# Changes to a minibinder against a DUF4468 protein

The target was a DUF4468 domain-containing protein from Bacteroidota.

Target sequence: MKKLLLGILLLCSVSAFAKEFTEVIEAPGKTADQLYSSAREWFAETFKSADDVLQMDDPVSGKLIGKGFDKVPIKAAGMIVEIKMQYTIKIFVKDGRFKYDIANIRVGELATSTLEEYELACSPEGAKKALIDAGMKNPGKKIIEKTASNNKINYPKFEEAIKNIVADLKIAMKGAEDDW

Starting binder, the initial reference: NPLVDLFRRIYRGLVAEANDEDERELVSRILQKLAENSPDPDVRAAAQELYEDFRGVAARKRAAAAQ

In silico complex, binder last:
């Protein structure tokens, strides 16, 4: 038990390549104030309330930092189910451009898995660790391989969900074709 | 509650499948973790009920498979 817990801490600290999605987007003709207003509106529309999800909201520095959430359909136990994905999203605005940064991505109803841990669980070694973390004492080869295979099917669905969030943000940051 | 509905469907699927000890153990551990750790008290209560019922079903299936 203690050696397993130490091994888990060591793996979490050294083995995972953090998943981070970031891009600088040109927005010609947009001021920082316009981009900031669009980003704040995007938070409110996407997550039902900007005030509930924003951790930092600083129009002077052109920064918004908040928590994002999505429900992602995955295959589990022979069924299609929606599983929670949550992340930190940062938006930085300047005249003519903005940057987003999506990081600290966690998946599951108990938020126990990082996205990078889920990706590692597409291999037999990572799948075995995930099964032991779920409380199995000695998972056999068959369930390890089935778990890894199912995770390989589901993992791209989380990346697609992130890409869709980014695409929606880019649309929102372009705004309506306003006459001003 | 969609999570309660999900766990009842998993339970029904396991009854139908019957014979894989590792899959029965995995679902038992998931139900136990949800009964202990879910922030939703309805999910905790449902998970505990299904955990206890599942242990009885699994024992009967294990006994049947031993022949």
């Amino acid at each position: 038990m203690k050696k397993l817990l130490l091994g888990i801490l060591l793996l979490c600290s050294v083995s995972a390549f953090a998943k981070e999605f970031t891009e600088v987007i040109e927005a010609p003709g947009k001021t920082a104030d316009q981009l900031y207003s669009s980003a704040r509106e995007w938070f409110a529309e996407t997550f039902k309330s900007a005030d509930d999800v924003l951790q930092m909201d600083d129009p002077v520095s052109g920064k918004l930092i908040g928590k994002g959430f999505d429900k992602v359909p995955i295959k589990a136990a022979g069924m299609i189910v929606e599983i929670k994905m949550q992340y930190t999203i940062k938006i930085f605005v300047k005249d003519g451009r903005f940057k987003y940064d999506i990081a600290n991505i966690r998946v599951g109803e108990l938020a126990t898995s990082t996205l990078e841990e889920y990706e590692l669980a597409c291999s037999p070694e990572g799948a075995k660790k995930a099964l032991i973390d779920a409380g199995m004492k000695n998972p056999g080869k068959k369930i390890i391989e089935k778990t890894a295979s199912n995770n390989k099917i589901n993992y791209p669905k989380f990346e697609e969900a992130i890409k869709n969030i980014v695409a929606d943000l880019k649309i929102a940051m372009k705004g309506a074709e306003d006459d001003w | 509650n969609p999570l309660v509905d999900l766990f009842r469907r998993i339970y029904r699927g396991l009854v139908a499948e019957a014979n894989d000890e590792d899959e029965r153990e995995l679902v038992s551990r998931i139900l136990q973790k949800l009964a202990e750790n879910s922030p939703d008290p309805d999910v905790r209560a449902a998970a505990q009920e299904l955990y206890e019922d599942f242990r009885g079903v699994a024992a009967r299936k294990r006994a049947a498979a031993a022949q």

All structures and binding effects described here were computed, not measured.

## L3R + R29I

With L3R + R29I, predicted association was strongly favored over the start, and this mutant became the reference. On helix 2, R29 had hydrogen-bonded to target G135 but sat near positively charged target K137. I29 packed against target G135 and M136, plausibly replacing repulsion with nonpolar contact. R3, on helix 1, only grazed target E109, though neither change was tested alone.

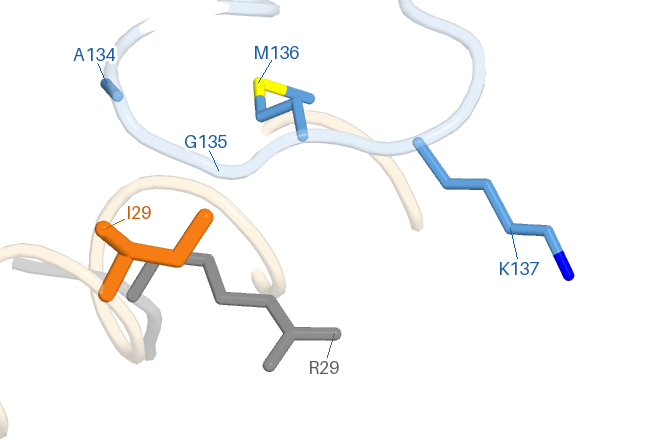
R29I beside target A134, G135, M136 and K137, with the old side chain gray, the new orange and the target's residues blue. Each close-up shows one of several predicted models, with close polar atoms joined by dashes; the description keeps to bonds found in a majority of the models.

## F7L + S38H

Per the model, F7L + S38H probably enhanced recognition, and both changes were kept. L7 on helix 1 reached target L110, whereas F7 had lacked a steady partner. In a loop, H38 turned serine's glancing contact with target L110 into packing and a backbone hydrogen bond. The pose shifted, and better coverage of that leucine may have helped.

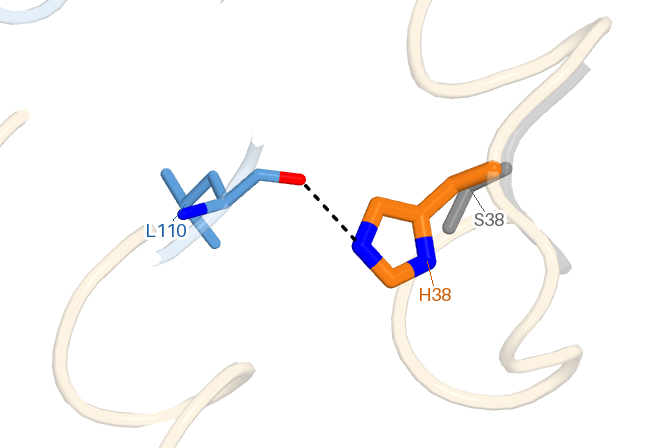
S38H beside target L110, with the old binder overlaid on the new pose.

## G13I + K33W

Carrying G13I + K33W, the modelled complex appeared less stable than the reference. I13 on helix 1 packed against target A77 and M79, where glycine had made little contact. On helix 2, W33 met target A111 instead of target A134. The added packing did not explain the decline.

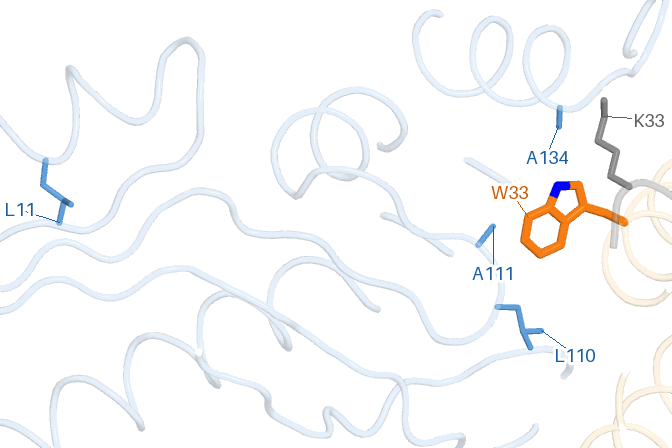
K33W with target L11, L110, A111 and A134.

## I10E + D22N

Predicted binding after I10E + D22N was much weaker. I10 on helix 1 had brushed target A77 and L110, while E10 found no steady partner, suggesting that charge suited this nonpolar patch poorly. On helix 2, N22 kept aspartate's contacts and added target N138 and P139, but the pose shifted.

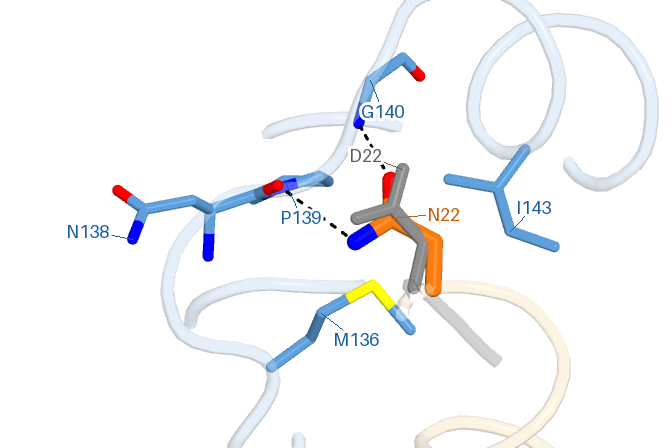
D22N with target M136, N138, P139, G140 and I143.

## E23Q + H38S

In the E23Q + H38S mutant, computed recognition improved, making it the reference. On helix 2, the salt bridge from E23 to target K146 became a hydrogen bond from neutral Q23. Restoring S38 gave up histidine's packing and hydrogen bond with target L110. These contacts left the gain unexplained, but H38 was evidently dispensable.

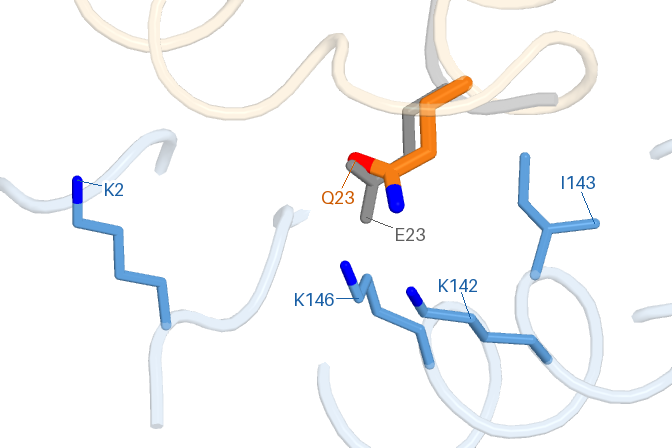
E23Q with target K2, K142, I143 and K146.

## L14R + Q23Y

For the binder carrying L14R + Q23Y, predicted association was strongly disfavored. R14 on helix 1 lost leucine's light contact with target A77. Y23 packed against target I143 instead of hydrogen-bonding to target K146, and binder D20 lost its salt bridge to target K142. The new charge or the aromatic bulk may have fitted poorly.

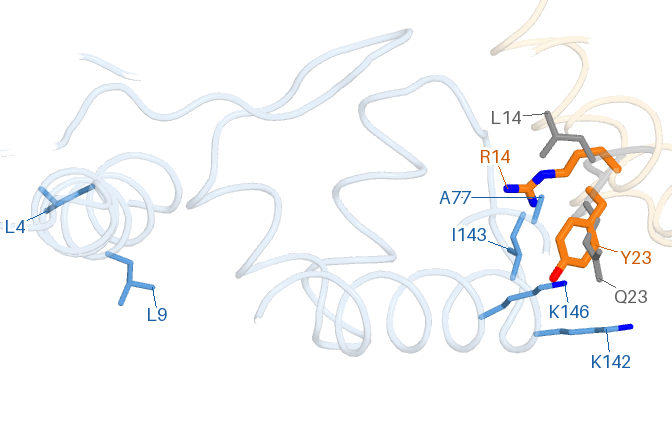
Q23Y and L14R with target A77, K142, I143 and K146.

## L14M + Q23T

According to the model, L14M + Q23T probably left recognition intact, and the reference stayed. M14 packed against target L5, while the shorter T23 lost the bond to target K146 and only skimmed target I143. Binder D20 again lost its salt bridge, so that loss alone seemed unlikely to explain the previous mutant.

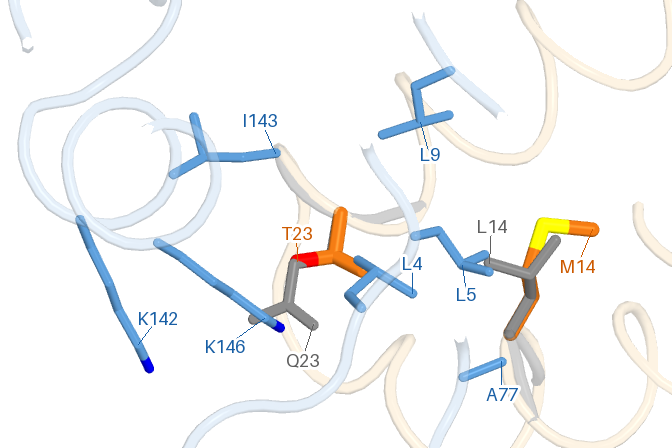
Q23T and L14M with target L5, A77, I143 and K146.

## L7R + L26Y

With L7R + L26Y, the computed complex appeared far less stable. R7 traded packing against target L110 for a salt bridge to target E109 and a hydrogen bond to the target E82 backbone. Y26 on helix 2 kept leucine's partners, target L131, M136 and I143, but the pose shifted and binder L6 and I29 lost contacts. The polar gains apparently could not offset the disturbed packing.

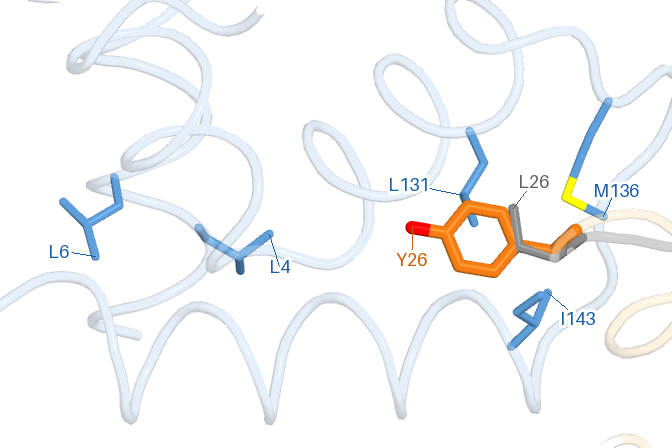
L26Y with target L131, M136 and I143.

## I10S + D22Q

Binding after I10S + D22Q was predicted to be weaker. Small, polar S10 scarcely reached target V81, while Q22 made the same added contacts as N22 had. In the shifted pose, binder R3 gained a salt bridge to target E109, but binder L6 and L7 both left target L110, which may have cost more.

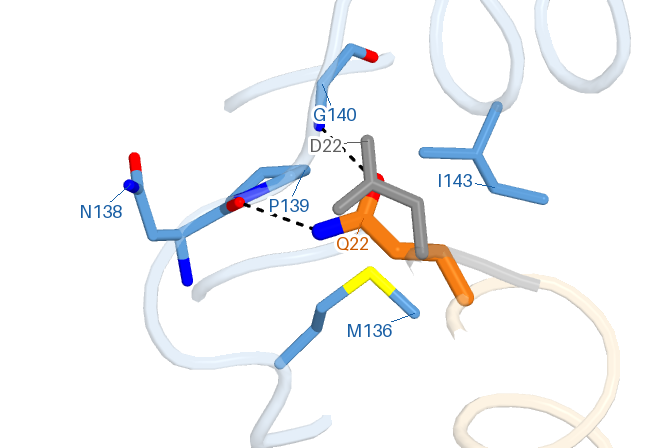
D22Q with target M136, N138, P139, G140 and I143.

## R9W + I10W

In the R9W + I10W mutant, modelled recognition was far poorer than in the reference. On helix 1, R9 had rested against target M79, which I10 had also brushed. Both tryptophans instead met the target's N-terminal segment, W9 at K3 and W10 at K3, L6 and G7. The rings were perhaps too large for the original patch.

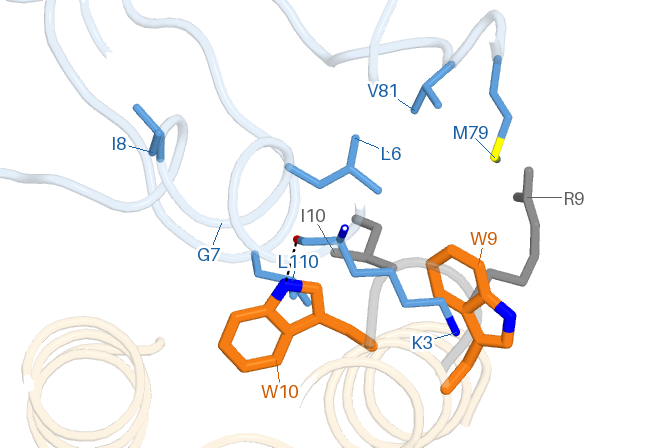
I10W and R9W with target K3, L6, G7 and M79.

## L7Q + I10R + K33T

With L7Q + I10R + K33T, computed association was heavily disfavored, and the binder could not be placed reliably. In the reference, L7 and, lightly, I10 had touched target L110, while K33 lay against target A134. Making the nonpolar face of helix 1 polar was a possible cause.

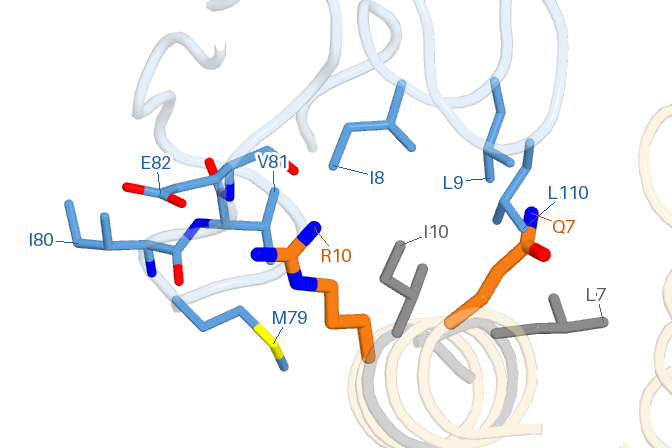
I10R and L7Q overlaid on the reference pose, with target M79, V81 and L110.

## E25P + L34S

Per the model, E25P + L34S probably impaired recognition severely, and no dependable pose emerged. On helix 2, E25 had packed against target M136 and L34 against target L110. Proline, which lacks a backbone amide hydrogen, could have disrupted the helix, and serine offered little nonpolar surface.

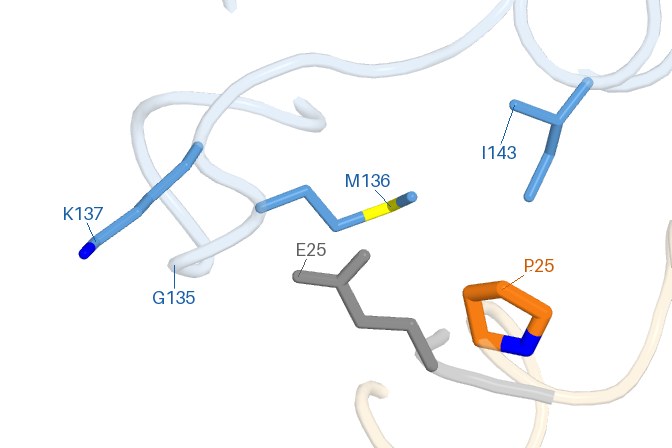
E25P with target G135, M136, K137 and I143.

## G13W + L26P + K33W

Carrying G13W + L26P + K33W, the predicted complex appeared much less stable, with its geometry uncertain. L26 had nestled against target L131, M136 and I143, so proline may have damaged both packing and helix 2. The tryptophans added bulk at positions formerly beside target A77 and A134, and could also have contributed.

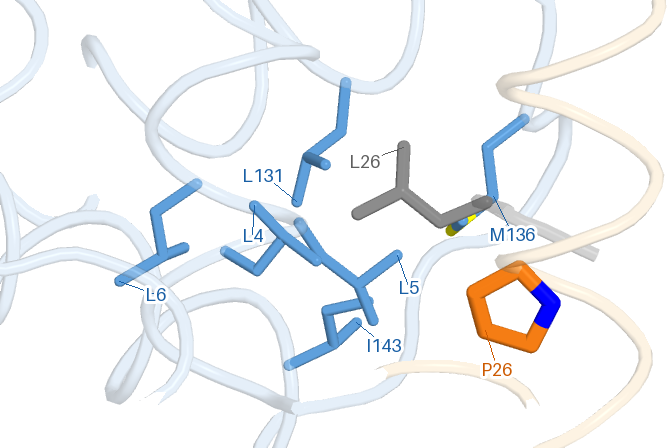
L26P with target L131, M136 and I143.

## R3L + I10L + L14M

Computed binding after R3L + I10L + L14M was stronger, and all three helix 1 changes entered the reference. Restored L3 packed against target E109 and L110, which arginine had only grazed. L10 settled against target A76, where isoleucine's contacts had all been faint, and M14 brushed target A77 as leucine had. Closer nonpolar packing was a plausible reason.

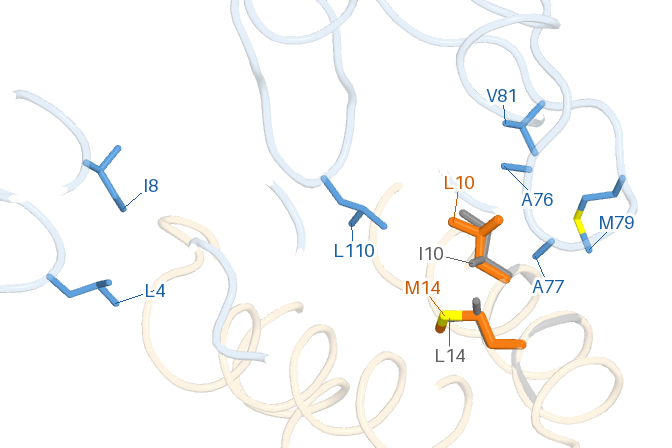
I10L and L14M with target A76, A77, M79 and L110.

## E17Q + E25R + A46L

In the E17Q + E25R + A46L mutant, predicted recognition was poorer. Q17 on helix 1 stayed against target A77 but lost glutamate's salt bridge to target K146. R25 still met target M136, and position 46 on helix 3 remained without a steady target partner. Binder L3 and L6 lost packing, and a more positive binder may have suited the nearby target lysines less well.

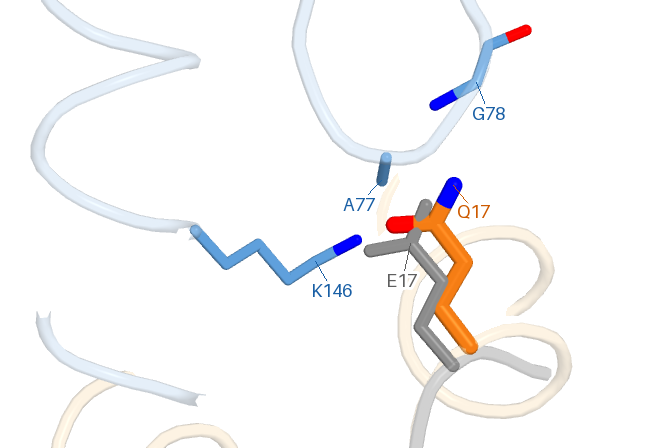
E17Q with target A77, G78 and K146.

## E17I + D22F

For the binder carrying E17I + D22F, modelled association was strongly disfavored, leaving no trustworthy pose. E17 had paired with target K146, and D22 had hydrogen-bonded to the target G140 backbone. Neither nonpolar side chain could make such bonds, which may account for the decline.

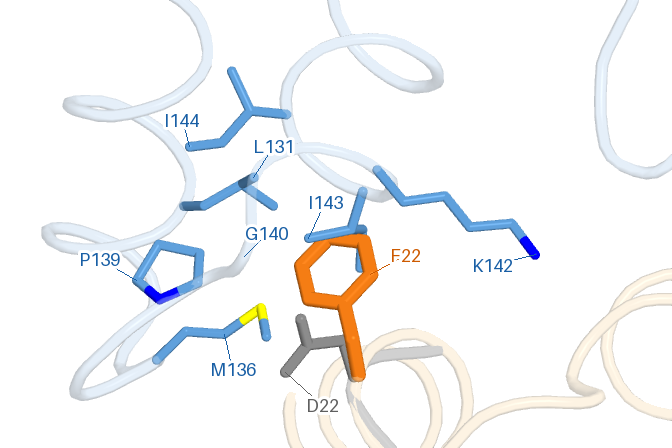
D22F overlaid on the reference pose, with target M136, G140, K142 and I143.

## The best design and what the predictions favored

The best design was the reference after R3L + I10L + L14M, differing from the start by F7L + I10L + L14M + E23Q + R29I. It ranked far above the start, with a confidently predicted interface.

Final sequence: NPLVDLLRRLYRGMVAEANDEDQRELVSIILQKLAENSPDPDVRAAAQELYEDFRGVAARKRAAAAQ

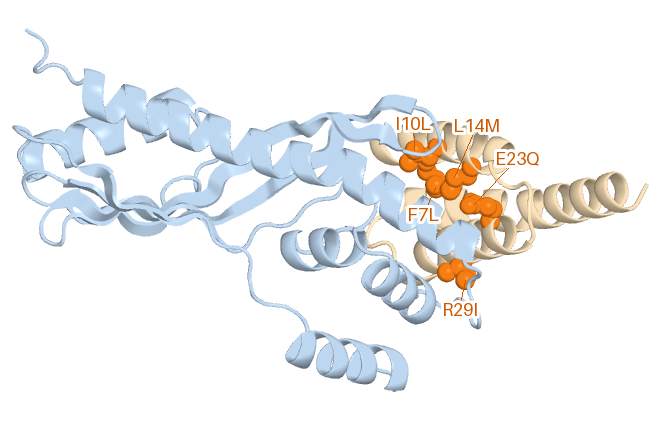
The final complex, with the target pale blue, the binder pale orange and side chains that differ from the start as orange spheres.

The predictions favored medium-sized aliphatic side chains on two binder helices. Binder L3, L6, L7 and L34, joined by V43 from helix 3, surrounded target L110, while binder R9 and L10 met target M79 and A76, respectively. Binder L26 packed against target L131, M136 and I143, and uncharged binder I29 covered target A134 to M136.

Around that packing, they favored acidic side chains: binder E17 for target K146, binder D20 for target K142, and binder D22 for the target G140 backbone.

Because changes always came together, the cautions were inferences. The predictions disfavored mutants with polar or charged residues at binder positions 7, 10 or 34, aromatic bulk at interface positions such as 10, 22 and 26, proline in helix 2, or loss of the acid at 17 or 22. Extra hydrogen bonds and salt bridges did not appear to repay lost nonpolar packing.